Q: What is the target, and where does the binder sit?

A: It is a tail assembly chaperone from Caudoviricetes, the tailed phages, possibly just one domain. A 91-residue minibinder lays two helices across a site made of helical surfaces and a long loop. Every structure and binding effect described here is a computational prediction, not a measurement.

Q: The target sequence is MKNLVGKRVEKSVDFVGDQVVIRKLSVSEVMEVQKLVAEHGGVKEGDDPSNPMALVRGVIRLGVNGADELTDEDFDTFPIDELNTLVSAVLAFSGIGEEAAKEAEGN

The starting binder, our first parent sequence, is SSREELEEEKEILEEKIKEYRKELRELEEILNELKKEYKEAEKKLDTEEGREKYEELFVEIIGLAQKYLRVWYKWRKAKERLEEVKEALGQ

Folding the sequences together gives this model.
Amino acid sequence: MKNLVGKRVEKSVDFVGDQVVIRKLSVSEVMEVQKLVAEHGGVKEGDDPSNPMALVRGVIRLGVNGADELTDEDFDTFPIDELNTLVSAVLAFSGIGEEAAKEAEGN
Amino acid sequence: SSREELEEEKEILEEKIKEYRKELRELEEILNELKKEYKEAEKKLDTEEGREKYEELFVEIIGLAQKYLRVWYKWRKAKERLEEVKEALGQ
């Protein structure tokens, strides 16, 4: 079992007309997403709405190969719907929200 | 495009911006209330009830944050287009 430490479970998914490799989040990475939700899950009220990208960027940096190299400005170049789909793919691959997705798919 | 077409687009954009801002404010209230509940559940992880609530809120907050981001992007694009239209109208 010790020889498996650090091994990642991966798959390819579509992103912006190409392929990226997503990983199942480890236990420590799930805990990090839980912290991101505690820190960034709300939005500051004000005259102009705040940009809620910190949570999305955090999940993608944890769950997508090479995404930890991206700047915040790099993330701003991608379509929002593509980023949201990618977040959902990482979380579903990691078993987060999987129960609702299984029911919606109709088995 | 004619000045009439730009003035019509301006009015449409101004109405869309108001509608998106209203939706964003509604989502802000929900997300901020859920964040408070999430932080309270985090203090109760030594109980089964606290762990169940924490997991429910975790999934719910992420889903609503994704919805907020989609509406926020529509709001931002409408604002950017409105600025372009105003410049074209000399306003």

What does K35N+Y38V+F58V do to this binder?

A: The modelled interface deteriorates. On helix 1, N35 loses lysine's hydrogen bond to the target's E39 backbone, and V38 loses steady contact. On helix 2, V58 keeps target Q34 but gives up V33, V37 and I96. The shorter side chains probably cannot span the gap.

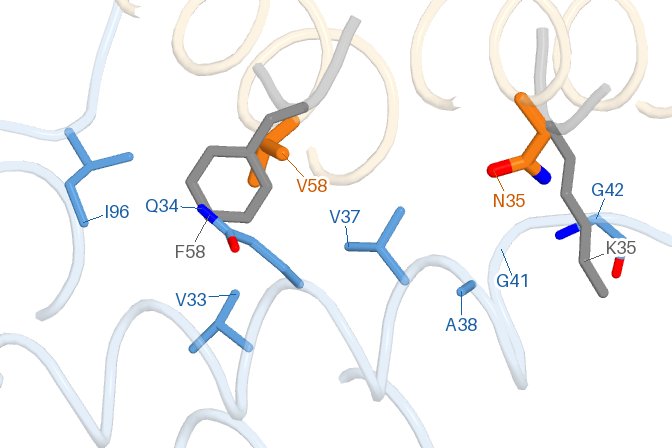
Binder F58V and K35N near target V33, V37 and I96, with old side chains gray, new ones orange and target residues blue. Each close-up shows one of several predicted models, with close polar atoms joined by dashes; the text goes by what most predictions agree on, which may be fewer bonds.

Q: What about Y38F+Y54R?

A: It underperforms in silico. Without the hydroxyl, F38 loses the hydrogen bond to the target's Q34 backbone, as well as packing on V37. R54, on helix 2, hydrogen-bonds to target Q34 instead of packing against it, which apparently does not compensate.

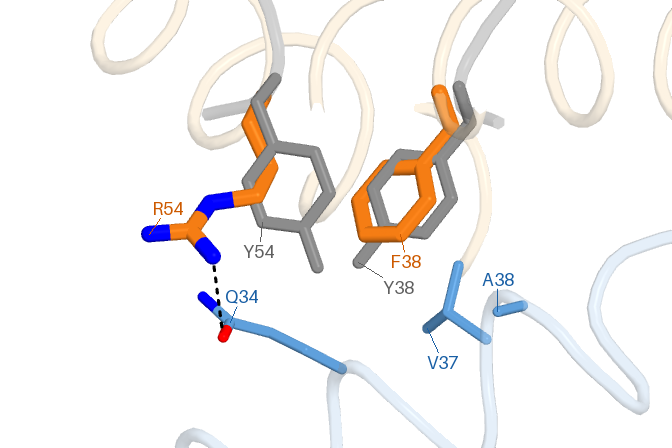
Binder Y38F and Y54R beside target Q34, V37 and A38.

Q: And K35F+Y68Q+L69F?

A: These mutations are predicted to impair binding severely. F35 trades its hydrogen bond for packing. On helix 2, Q68 loses tyrosine's packing on target V43 and P52. F69 keeps leucine's partners, target P52, M53, V56 and I80, but its bulk may disturb neighbours: binder Q66 stops packing on target N84.

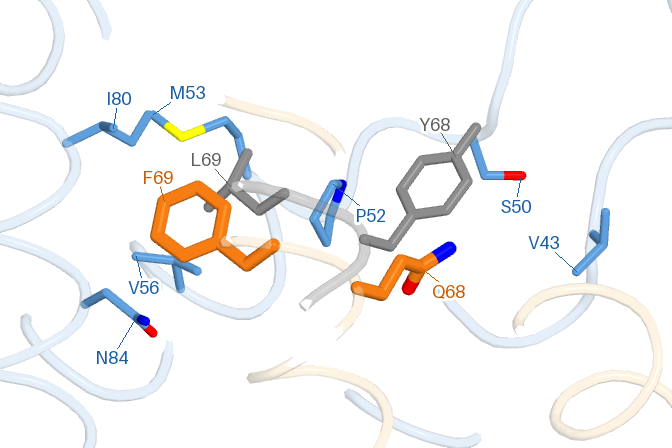
Binder L69F and Y68Q near target V43, P52 and N84.

Q: How does Y68H+L69G fare?

A: It underperforms the parent sequence in silico. H68 only grazes the target loop, and G69 has no side chain to fill leucine's place. The hydrophobic patch around target P52 is probably left poorly covered.

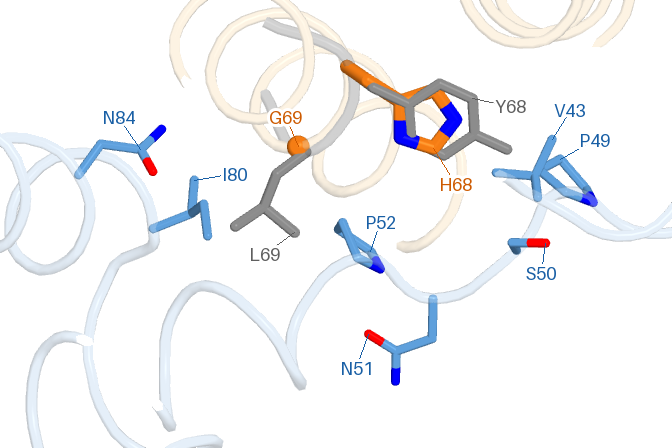
Binder L69G and Y68H near target V43, P52 and I80.

Q: What happens with Y54N+L69F+R70D?

A: The modelled interface deteriorates sharply. N54 hardly reaches target Q34, F69 exchanges target M53 for N84, and D70 loses arginine's faint contacts. Binder Q66 also loses a backbone hydrogen bond to target N84, again suggesting that phenylalanine fits awkwardly nearby.

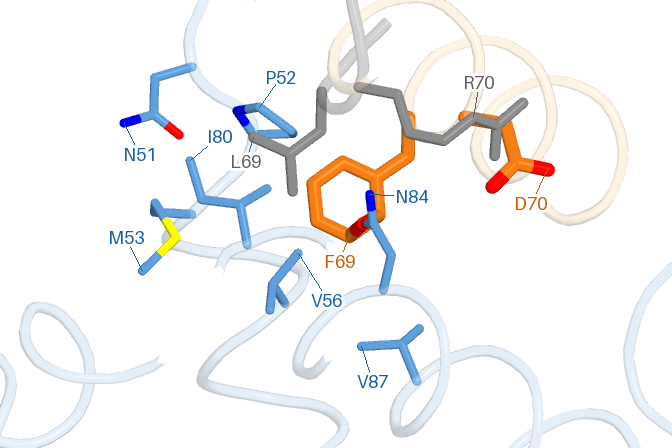
Binder L69F and R70D near target M53, I80 and N84.

Q: Does R21H+I62Y help?

A: No, it is predicted to impair binding. H21, on helix 1, packs on target P49 but loses the salt bridge to D48. Y62, on helix 2, keeps target V37 and L91 and adds L55, V59 and V87, while binder W72 loses hold of target S50. More local contact need not mean a better overall fit.

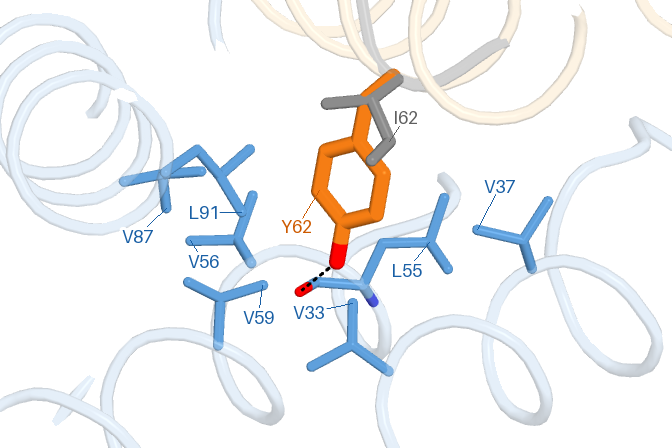
Binder I62Y among target V37, L55, V87 and L91.

Q: What about E28L+Q66E?

A: It underperforms badly in silico, with no reliable placement of the binder. In the parent sequence, E28 on helix 1 packs on target V43, and Q66 hydrogen-bonds to target N84 and S88. Glutamate lacks glutamine's side-chain donor, which could matter, though either mutation may be responsible.

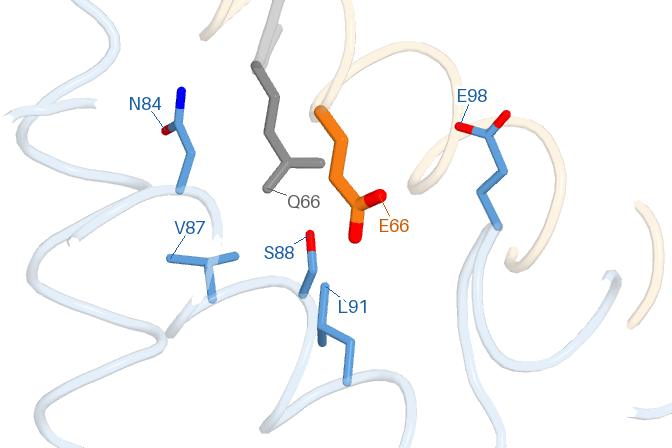
Binder Q66E near target N84 and S88.

Q: And R21K+Y54G+Y68F?

A: The modelled interface deteriorates greatly. K21 preserves the salt bridge to target D48, but G54 abandons target Q34, and F68 keeps P52 without V43. Binder Y38 also loses its hydrogen bond, so both ends of the site seem to loosen.

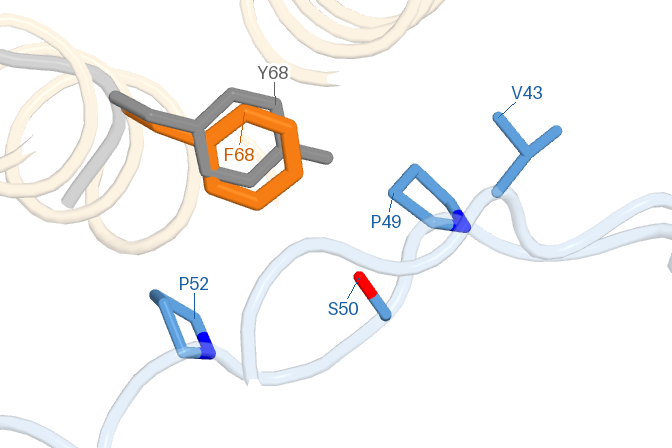
Binder Y68F near target V43 and P52.

Q: How does E29Q+L69K+W72V do?

A: It is predicted to impair binding heavily, and no dependable pose emerges. Binder E29 was only marginally involved. Likelier causes are the charge placed on leucine's hydrophobic patch and the removal of the helix 2 tryptophan that covered target P49 through P52.

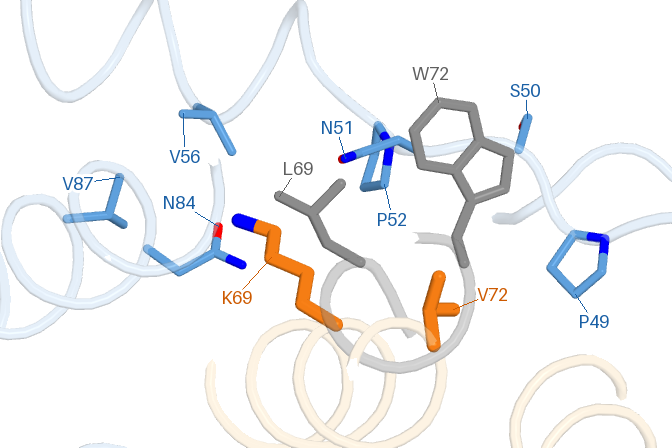
Binder L69K and W72V near target P49, P52 and V56.

Q: What of E28D+Y73F?

A: Conservative as it looks, this variant falls far behind in silico. D28 now packs on target G42 and hydrogen-bonds to the V43 backbone, while F73, on helix 2, keeps I80 and adds N84. The pose shifts, costing contacts with target E39, G41 and G97. The shorter acid may pull the binder out of register.

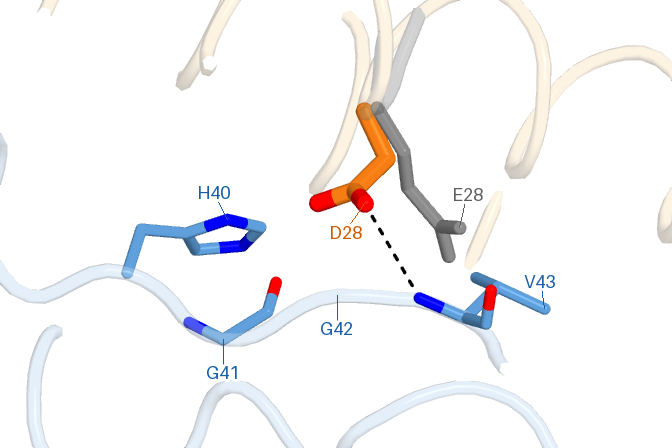
Binder E28D beside target G42 and V43.

Q: And L31I+K35A+Y38H?

A: The modelled interface deteriorates. I31, like leucine, only brushes target G41 and G42. H38 still packs on target V37 and A38, but positions 35 and 38 both lose their hydrogen bonds to the target backbone, plausibly loosening helix 1.

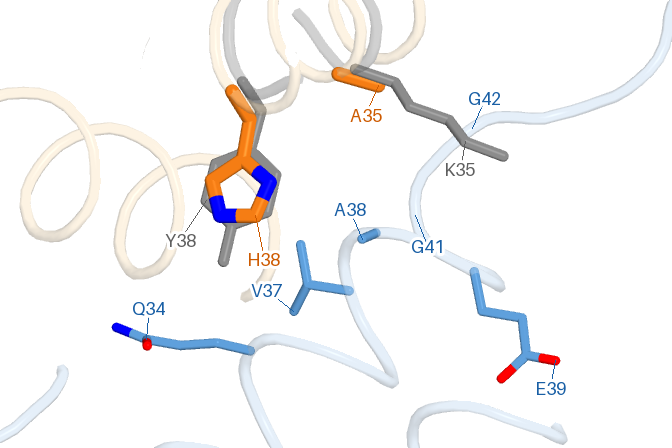
Binder Y38H and K35A near target Q34, A38 and E39.

Q: What does K35R+Y54I+L69Q do?

A: It underperforms by a wide margin in silico. R35 hydrogen-bonds to the backbones of target A38 and E39, but I54 scarcely reaches Q34. Q69 bonds to the target's P52 backbone while losing M53 and V56, probably a poor trade on a nonpolar surface.

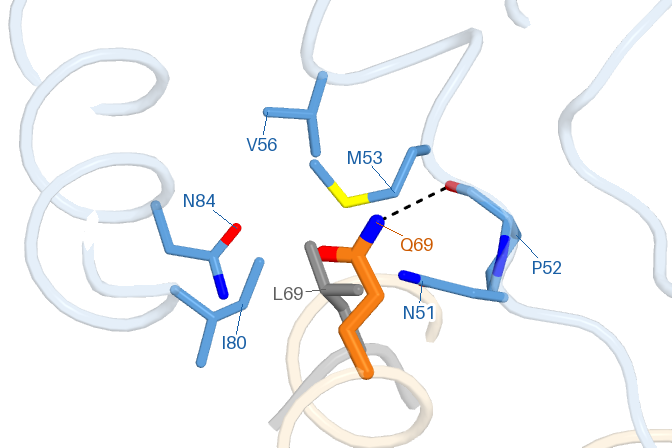
Binder L69Q near target P52, M53 and V56.

Q: What about Y38K+W72H+Y73F?

A: A large loss of binding is predicted. K38 barely meets the target helix that tyrosine gripped, and H72 has no lasting contact with the loop. F73 still packs on target I80, so the other two mutations are the likelier causes.

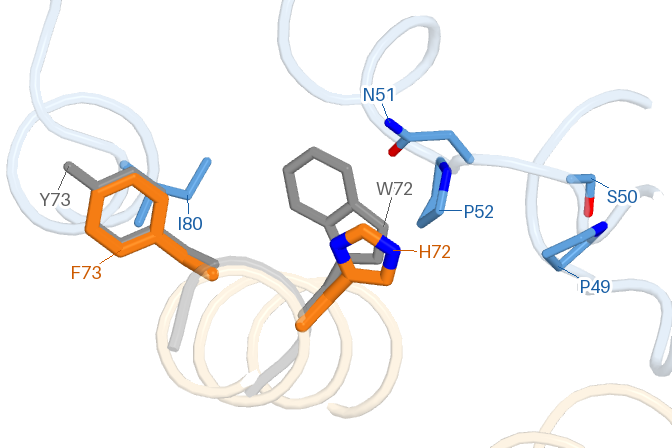
Binder W72H and Y73F near target P49, P52 and I80.

Q: How does Q66Y+Y73E fare?

A: The modelled interface deteriorates drastically, leaving no trustworthy pose. Y66 may be too bulky for glutamine's place at target N84 and S88. E73 puts a charge where a ring packed on target I80. Their effects cannot be separated.

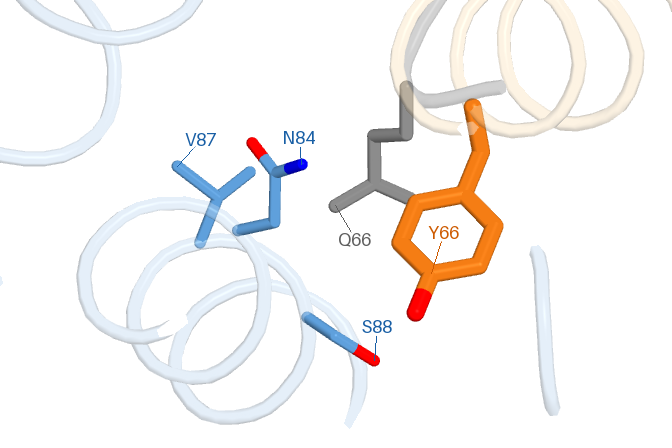
Binder Q66Y near target N84, V87 and S88.

Q: And K35R+V59T+A65S?

A: This variant outperforms in silico and becomes the parent sequence. R35 hydrogen-bonds to the backbones of target V37 and H40 instead of E39. On helix 2, T59 packs on target E99 rather than G97, while S65, like alanine, just grazes L55. Arginine's multiple donors may suit this backbone, but K35R also appeared in a much poorer variant, and no single mutation can be credited.

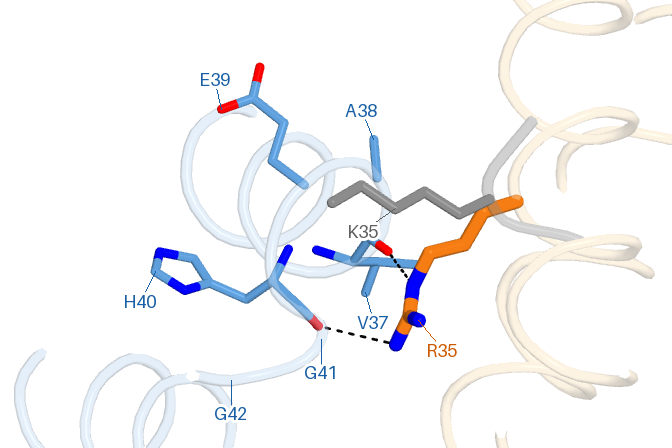
Binder K35R near target V37, E39 and H40.

Q: What does S65T+W72Y do?

A: It is predicted to improve binding, and both mutations are carried forward. T65 packs on target P52 and L55, probably through its added methyl. Y72 gives up tryptophan's hydrogen bond to target S50 and packing on P52, but lies along P49, S50 and N51. The pair may share out the loop more comfortably.

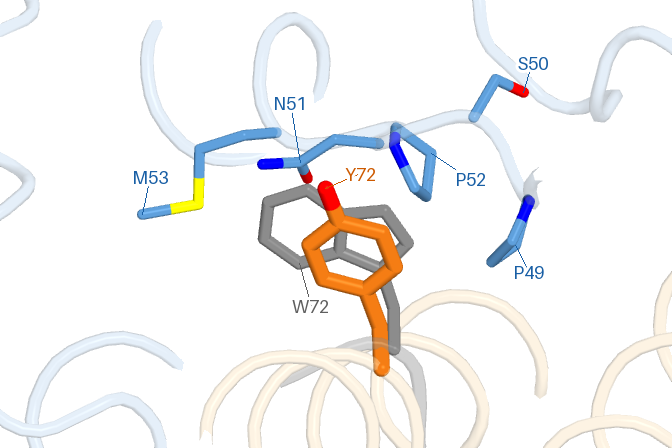
Binder W72Y along target P49, S50, N51 and P52.

Q: What about F58R+R70L?

A: It underperforms the new parent sequence severely in silico, with no reliable pose. F58 packed on target V33, V37, L91 and I96, a hydrophobic cluster unlikely to welcome arginine. Binder R70 made only faint contacts, so its replacement is the weaker suspect.

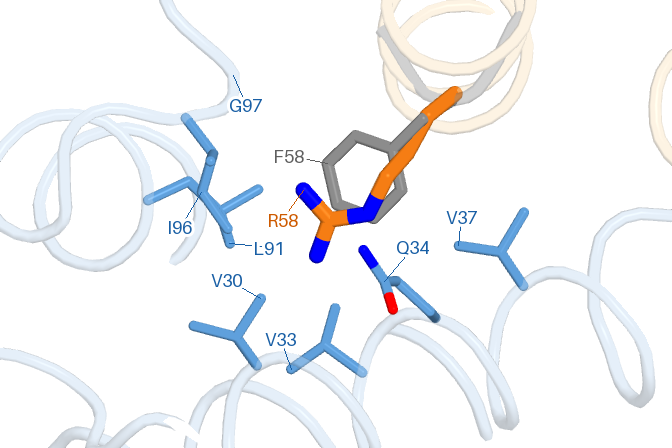
Binder F58R near target V33, V37, L91 and I96.

Q: And E28Q+Y38K+W75Q?

A: The modelled interface deteriorates markedly. Q28 removes a like-charge pairing with target E45, but loses packing on it and V43. K38 again barely reaches the target, and Q75, on helix 2, lets go of P49. Binder R21 also loses its hydrogen bonds to target G46 and D47, suggesting a less secure loop.

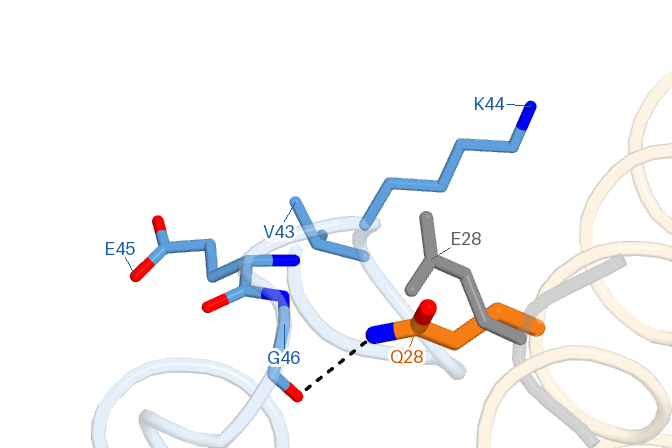
Binder E28Q beside target V43, K44 and E45.

Q: How does E28F+T65S do?

A: It is predicted to impair binding strongly. F28 keeps target V43 but not E45, and S65 loses threonine's packing on P52 and L55. Binder R21 again loses its loop contacts. The setback fits a role for threonine's methyl, though F28 could contribute too.

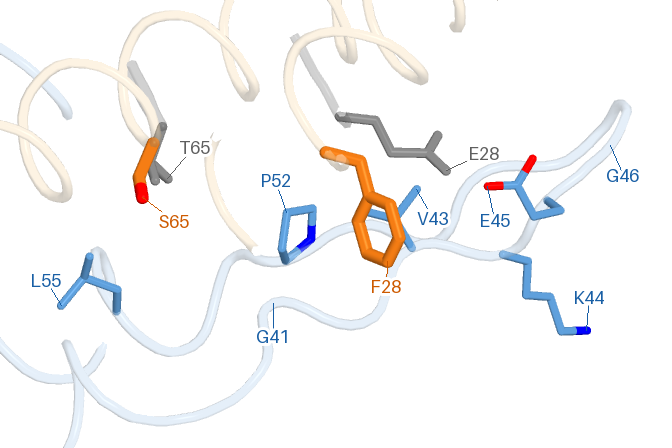
Binder E28F and T65S near target V43, E45, P52 and L55.

Q: Which design is best overall?

A: The one carrying K35R+V59T+A65T+W72Y relative to the start, which it far outperforms in silico, with a confidently predicted interface.

Its sequence is SSREELEEEKEILEEKIKEYRKELRELEEILNELRKEYKEAEKKLDTEEGREKYEELFTEIIGLTQKYLRVYYKWRKAKERLEEVKEALGQ

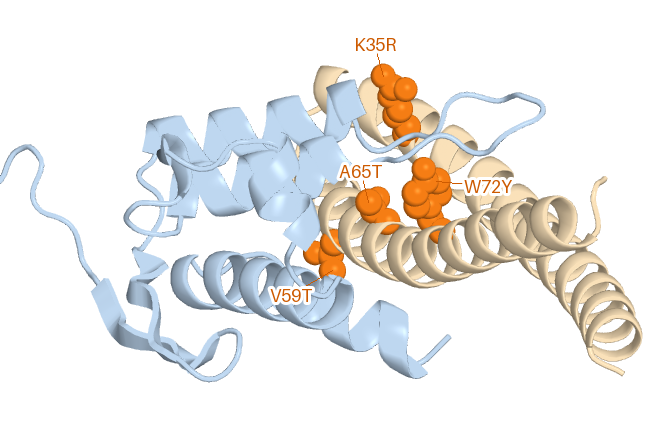
The final complex, with the target pale blue, the binder pale orange and side chains that differ from the start as orange spheres.

Q: What does this target want from a binder?

A: The predictions favor hydrophobic packing on its helices: binder F58 and I62 against target V37 and L91, and L69 against P52, M53, V56 and I80. Along the loop they favor small, branched T65 and aromatic Y68, Y72 and W75, with Y54 and Y73 packing on target Q34 and I80 at either side.

They also favor hydrogen bonds to the target backbone from binder R21, N32, R35, Y38 and Q66, the last also reaching target S88. Glutamate is preferred at binder position 28 despite the nearby target E45, for reasons the contacts leave unclear.

The predictions argue against charge at binder positions 58 and 69, extra bulk at 62, 66 and 69, and small or polar replacements for the contacting aromatics. Because mutations always came in groups, these preferences remain inferences.